Designing a nanobody against a Crossiella crystallin-domain protein

An arginine sits at the end of a strand in the target, a Streptomyces killer toxin-like beta/gamma crystallin domain-containing protein from Crossiella. The binder is a nanobody whose recognition loops, CDR1, CDR2 and CDR3, approach this arginine and the nearby strands.

Target sequence: MSTRVLTVLAMSAVSLGTVSVAPAFAINEIGALECNNPVWVDKYFIIGIRNNDGGFKRCFANAGERSLDQPGVTNFSSGNNKGWFEYEPGDGSRYRHSFGKNQSKYQRYGAVVKIHIDR

Starting binder: QVQLVESGGGLVQVGGSLRLSCVVSGSISDIYIIGWYRQAPGKRREMVADIDIFEDPRYAGSVKGRFTISRDNAKKTSYLQMNNVKPEDTGVYYCRLWNFDDYWGQGTQVTVSS

Every structure and outcome here is computed, and none is confirmed by experiment. Numbering runs sequentially along each chain, without an antibody scheme. Each round makes substitutions in the binder and compares the variant with the parent sequence, the best design so far.

Would you expect Y32L, D52R, I53Q and F54V to destabilise the complex?

Result: Yes, it is predicted to be greatly destabilised, with no reliable pose. In the parent sequence, Tyr32 in CDR1 and Ile53 and Phe54 in CDR2 all lie against target Tyr106, while binder Asp52 forms a salt bridge with target Arg50. Losing aromatic surface and setting arginine against arginine may both contribute.

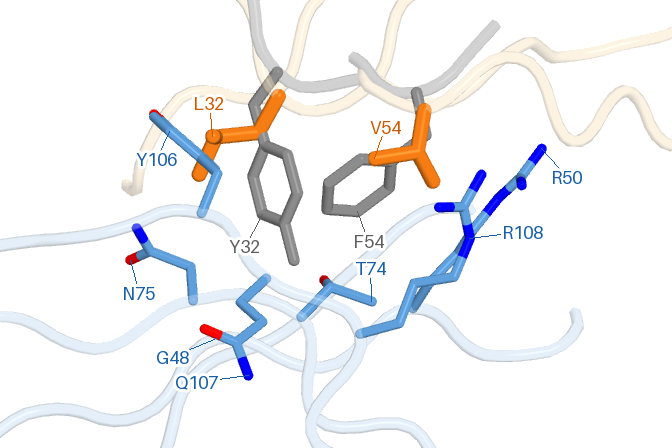
Y32L and F54V, overlaid on the parent pose near target Thr74, Tyr106 and Arg108, with old side chains gray, new ones orange and target residues blue. Throughout, dashed lines are the polar contacts of just the one model drawn; the description keeps to bonds found in a majority of the models.

Pick the word for binding with I53Y and F100M: stronger or weaker?

Result: Neither; predicted binding is about equal, and the parent sequence stays. Binder Tyr53 meets target Tyr106 as isoleucine does. In CDR3, Met100 keeps phenylalanine's contact with target Gly48 and backbone hydrogen bond to Lys57, trading Asn75 for Ile46. Both positions seem to accept another large, mostly nonpolar side chain.

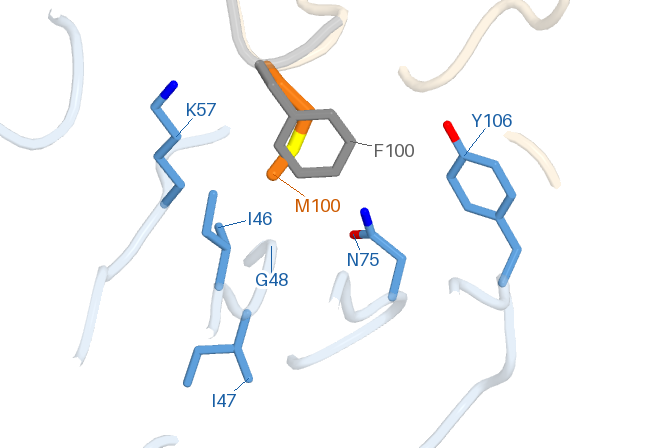
F100M beside target Ile46, Gly48, Lys57 and Asn75.

Are I33V and I51N harmful or helpful?

Result: Harmful, apparently: predicted binding weakens, and the pose is uncertain. Binder Ile33 in CDR1 rests on target Arg50, which Ile51 in CDR2 only grazes. Valine may be too short, or polar asparagine may unsettle the nanobody's fold.

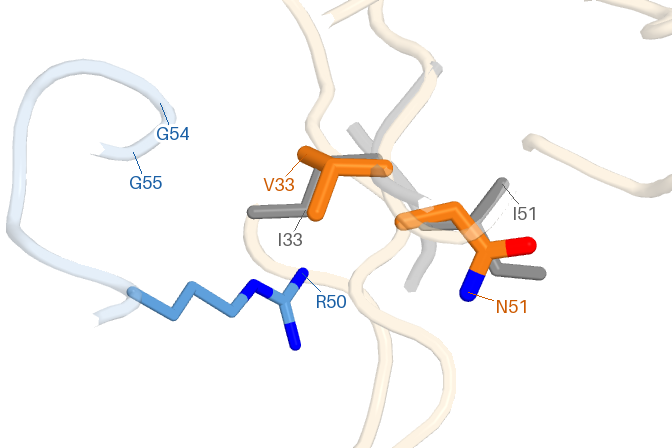
I33V and I51N, overlaid on the parent pose near target Arg50 and Gly54.

Do I33Q and P57Y strengthen the binder's hold?

Result: No, predicted binding gets weaker. Binder Gln33 keeps the contact with target Arg50 and adds a hydrogen bond to the Gly54 backbone. Tyr57 in CDR2, like proline, hardly reaches Arg50. These contacts do not explain the decline.

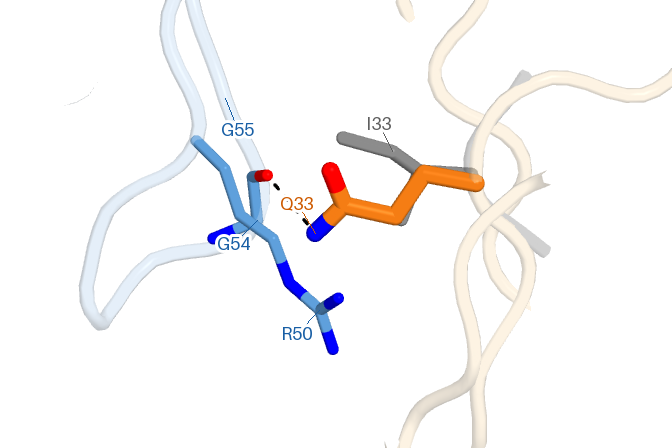
I33Q beside target Arg50 and Gly54.

In your opinion, do D56N and P57D push affinity up or down?

Result: Down, in the prediction. Binder Asp56 in CDR2 makes a backbone hydrogen bond to target Arg50 and a salt bridge with Arg108. Neutral Asn56 loses both, Asp57 finds no lasting partner, and the pose shifts. The missing charge at 56 is a plausible cause, though removing the rigid proline could also matter.

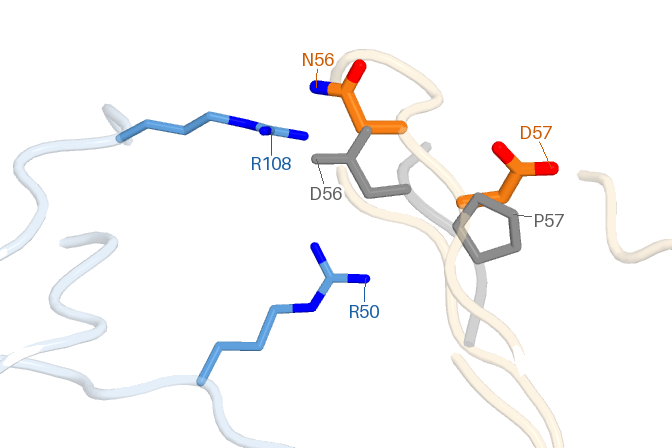
D56N and P57D near target Arg50 and Arg108.

Would you expect Y32R, R58G, R96A and F100Q to destabilise the complex?

Result: Yes, severely in the prediction, and no dependable pose emerges. Besides replacing the rings at 32 and 100, this removes the binder side chains of Arg58 in CDR2 and Arg96 in CDR3, which hydrogen-bond to the target backbone at Asn51 and Asp53 respectively. No single substitution can be blamed.

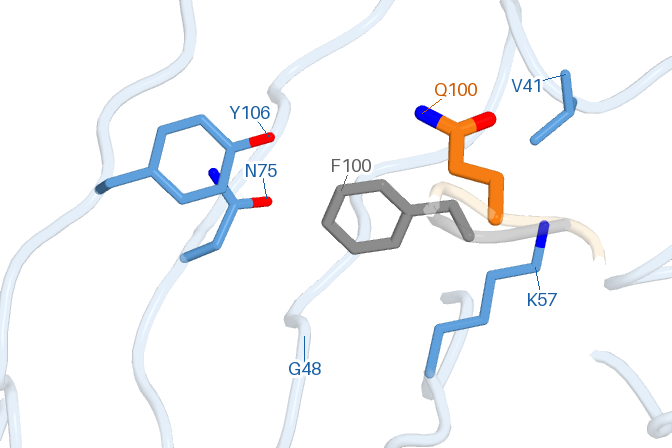
F100Q, overlaid on the parent pose near target Gly48, Lys57 and Asn75.

Is binding with R58Q stronger or weaker?

Result: Stronger, as modelled. Binder Arg58 lies against target Arg50, bringing positive charges close together. Glutamine keeps that contact and the hydrogen bond to the target's Asn51 backbone, so relief from repulsion is the likely benefit. Binder Asp52 also gains a hydrogen bond to target Tyr106, while Tyr32 loses its bond to target Thr74. This variant becomes the parent sequence.

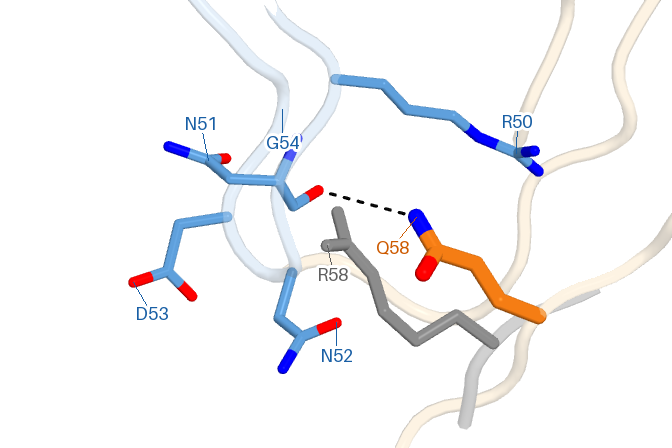
R58Q beside target Arg50 and Asn51.

Are D52I and W98S harmful or helpful?

Result: Very harmful to predicted binding. Binder Asp52 bridges to target Arg50 and Arg108, which uncharged isoleucine cannot do. Trp98 in CDR3 covers target Gly48, Ile49 and Phe56, whereas little serine hydrogen-bonds to Arg50 instead. The pose moves and Ile52 lands by target Tyr106, suggesting that the new contacts replace the old ones poorly.

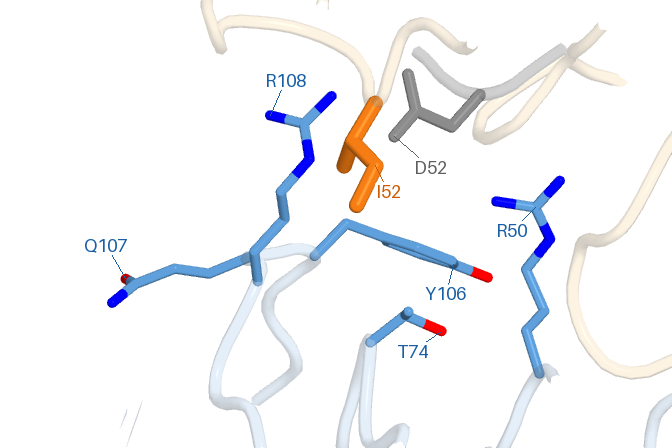
D52I near target Arg50, Tyr106 and Arg108.

Do F54Q, D56Q, W98Y and F100S strengthen the binder's hold?

Result: No, predicted binding is far weaker, without a trustworthy pose. The binder gives up Phe54 against target Tyr106 and Arg108, the Asp56 salt bridge, and much of the ring surface that CDR3 lays across the strands around target Gly48. Smaller or more polar replacements probably cover this area badly.

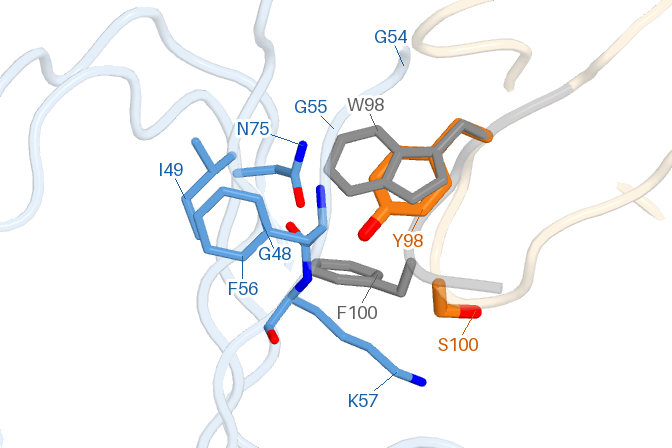
W98Y and F100S, overlaid on the parent pose near target Gly48, Phe56 and Asn75.

Would you say Y32F and I33L push affinity up or down?

Result: Up, by prediction, and both carry forward. Binder Phe32, lacking tyrosine's hydroxyl, keeps target Asn75 and Tyr106 and adds Thr74. Leu33 stays on target Arg50 but exchanges Tyr106 for Gly54. Binder Asp50 gains a backbone hydrogen bond to Arg50, while Asp52 lets go of target Tyr106 and Arg108. The pair may seat CDR1 better, though their shares cannot be separated.

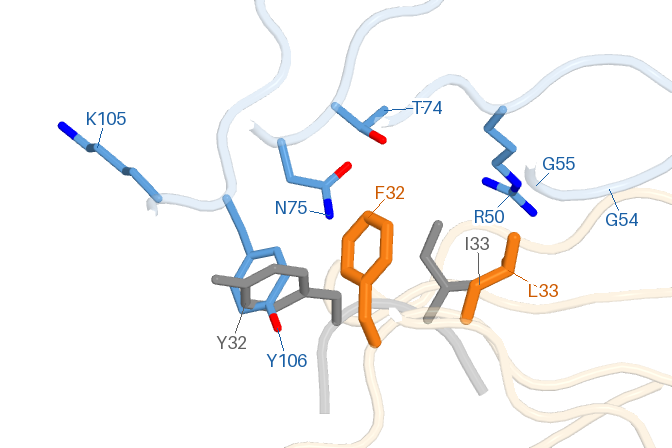
Y32F and I33L beside target Arg50, Gly54, Asn75 and Tyr106.

Would you expect I28V, S29K, F32G and D101N to destabilise the complex?

Result: No, it is predicted to be stabilised, and the whole set enters the parent sequence. In CDR1, Val28 stays clear of the target like isoleucine, Lys29 newly brushes target Ser104, and Gly32 retains only a faint touch on Tyr106. Asn101 in CDR3 drops a marginal contact with target Lys57. Meanwhile binder Asp30 gains a hydrogen bond to Tyr106 as Asn99 loses one, and Phe54 reaches target Thr74. Glycine may give its neighbours room, but the clearer lesson is that a ring at 32 is dispensable here.

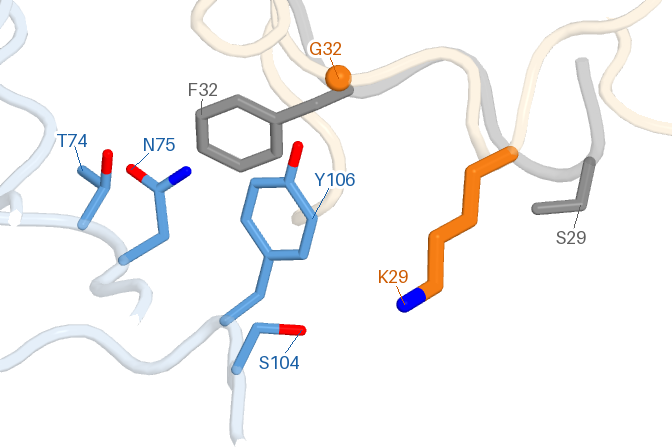
F32G and S29K near target Thr74, Ser104 and Tyr106.

Which word suits binding with F100Y: stronger or weaker?

Result: Weaker, as computed. Binder Phe100 nestles among target Ile46, Ile47, Gly48, Lys57 and Asn75 to Ser77. Tyrosine hydrogen-bonds to Asn75 and the Phe76 backbone but leaves Ile46 to Gly48, and binder Asp30 loses target Tyr106. The hydroxyl seems to draw the ring away from a better, nonpolar seat.

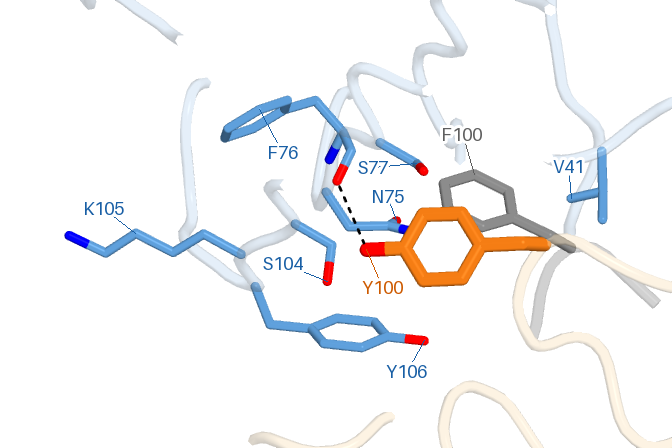
F100Y beside target Asn75, Phe76, Ser77 and Tyr106.

Are F54L and W98M harmful or helpful?

Result: Very harmful, the prediction suggests, and the pose is unresolved. Binder Phe54 spans target Thr74 and Tyr106 to Arg108, while Trp98 covers target Gly48 and Gly55 to Lys57. Both replacements are hydrophobic, so at least one position may need the breadth of a flat ring.

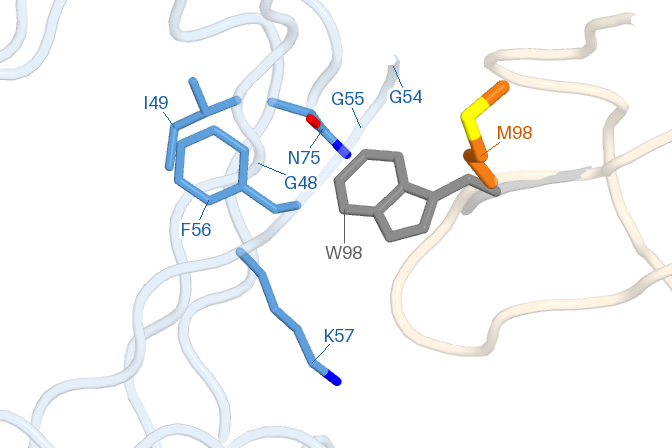
W98M, overlaid on the parent pose near target Gly48, Gly55 and Phe56.

Does Q58E strengthen the binder's hold?

Result: No, predicted binding gets much weaker. Glutamate might seem a natural partner for target Arg50, yet it only skims that residue and Asn52. Unlike glutamine or arginine, its side chain cannot donate a hydrogen bond to the target's Asn51 backbone, and that bond disappears. Its charge may also be unwelcome near the binder's own aspartates.

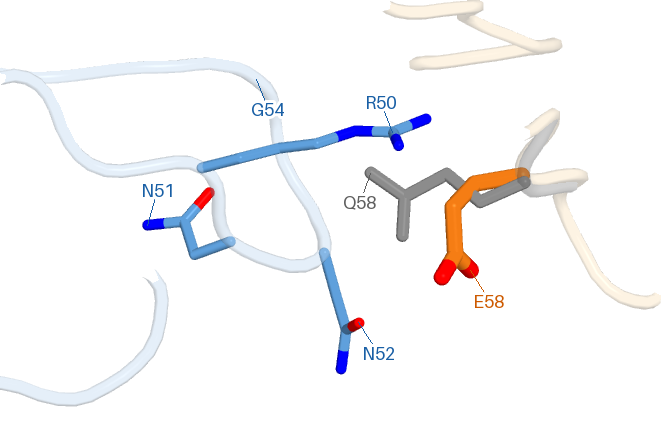
Q58E near target Arg50, Asn51 and Asn52.

What is your view: do K29N and P57N push affinity up or down?

Result: Far down, in the model. Binder Asn29 loses lysine's slight touch on target Ser104, and Asn57 remains as peripheral to target Arg50 as proline. Elsewhere, binder Asp30 loses its hydrogen bond to target Tyr106, Phe54 leaves Thr74, and Gln58 slips off Arg50. The effect looks indirect, perhaps because proline holds CDR2 in shape.

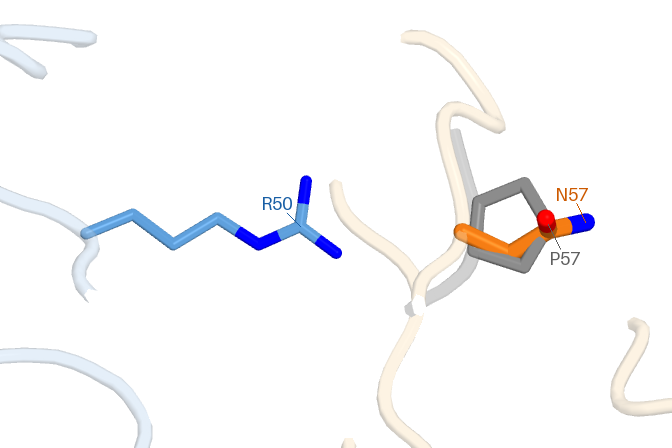
P57N near target Arg50.

Would you expect D52I, F54W, D56V and N99R to destabilise the complex?

Result: Yes, it is predicted to be strongly destabilised. Binder Ile52 and Val56 cannot keep the salt bridges to target Arg50 and Arg108. The pose shifts, leaving Trp54 without a steady partner and Ile52 where Phe54 sat. Arg99 in CDR3 exchanges asparagine's light touch on target Tyr106 for a backbone hydrogen bond to Asn75, which apparently cannot compensate.

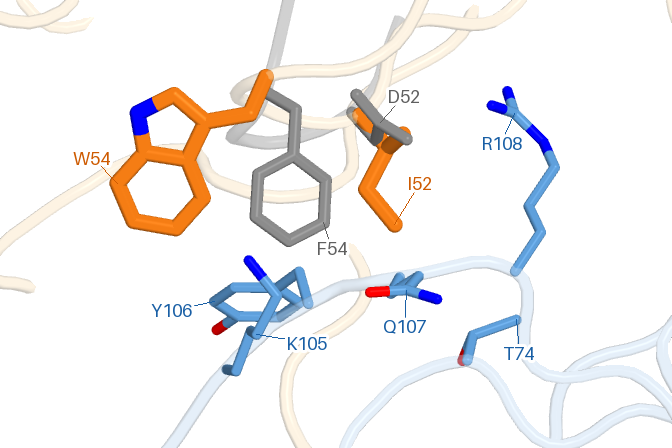
D52I and F54W near target Tyr106, Gln107 and Arg108, with the parent binder overlaid on the new pose.

The best design overall carries I28V, S29K, Y32G, I33L, R58Q and D101N relative to the start. Its predicted binding is far better, and its interface is modelled with confidence.

Final binder: QVQLVESGGGLVQVGGSLRLSCVVSGSVKDIGLIGWYRQAPGKRREMVADIDIFEDPQYAGSVKGRFTISRDNAKKTSYLQMNNVKPEDTGVYYCRLWNFNDYWGQGTQVTVSS

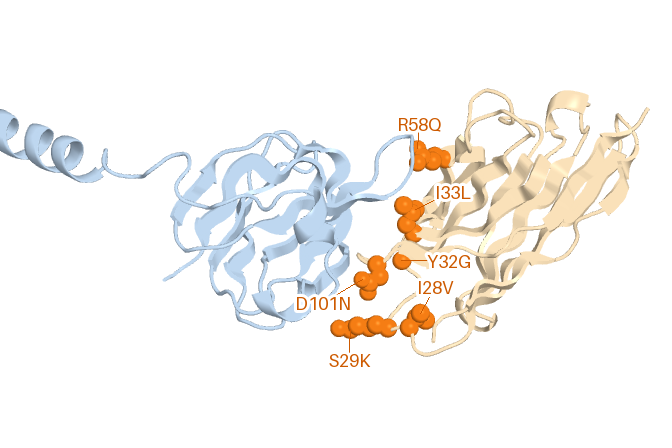
The whole final complex, with the target pale blue, the binder pale orange and side chains that differ from the start as orange spheres.

Around target Arg50 and Arg108, the predictions favor binder aspartates at 50, 52 and 56, with leucine at 33 resting against Arg50. At 58 they favor glutamine, a neutral hydrogen-bond donor, over either charge. Binder Tyr37 in the framework and Arg96 add bonds to the backbone around target Asp53 and Gly55.

Target Tyr106 is met by binder Asp30, Ile53 and Phe54, with no ring needed at 32. Across the strands around target Gly48, the predictions favor tryptophan at 98 and a large nonpolar residue at 100, where methionine appears tolerated but tyrosine does worse.

They argue against replacing Asp52, Phe54, Asp56, Pro57 or Trp98, although each was changed only alongside other substitutions. They also discourage trading a snug nonpolar fit for extra hydrogen bonds.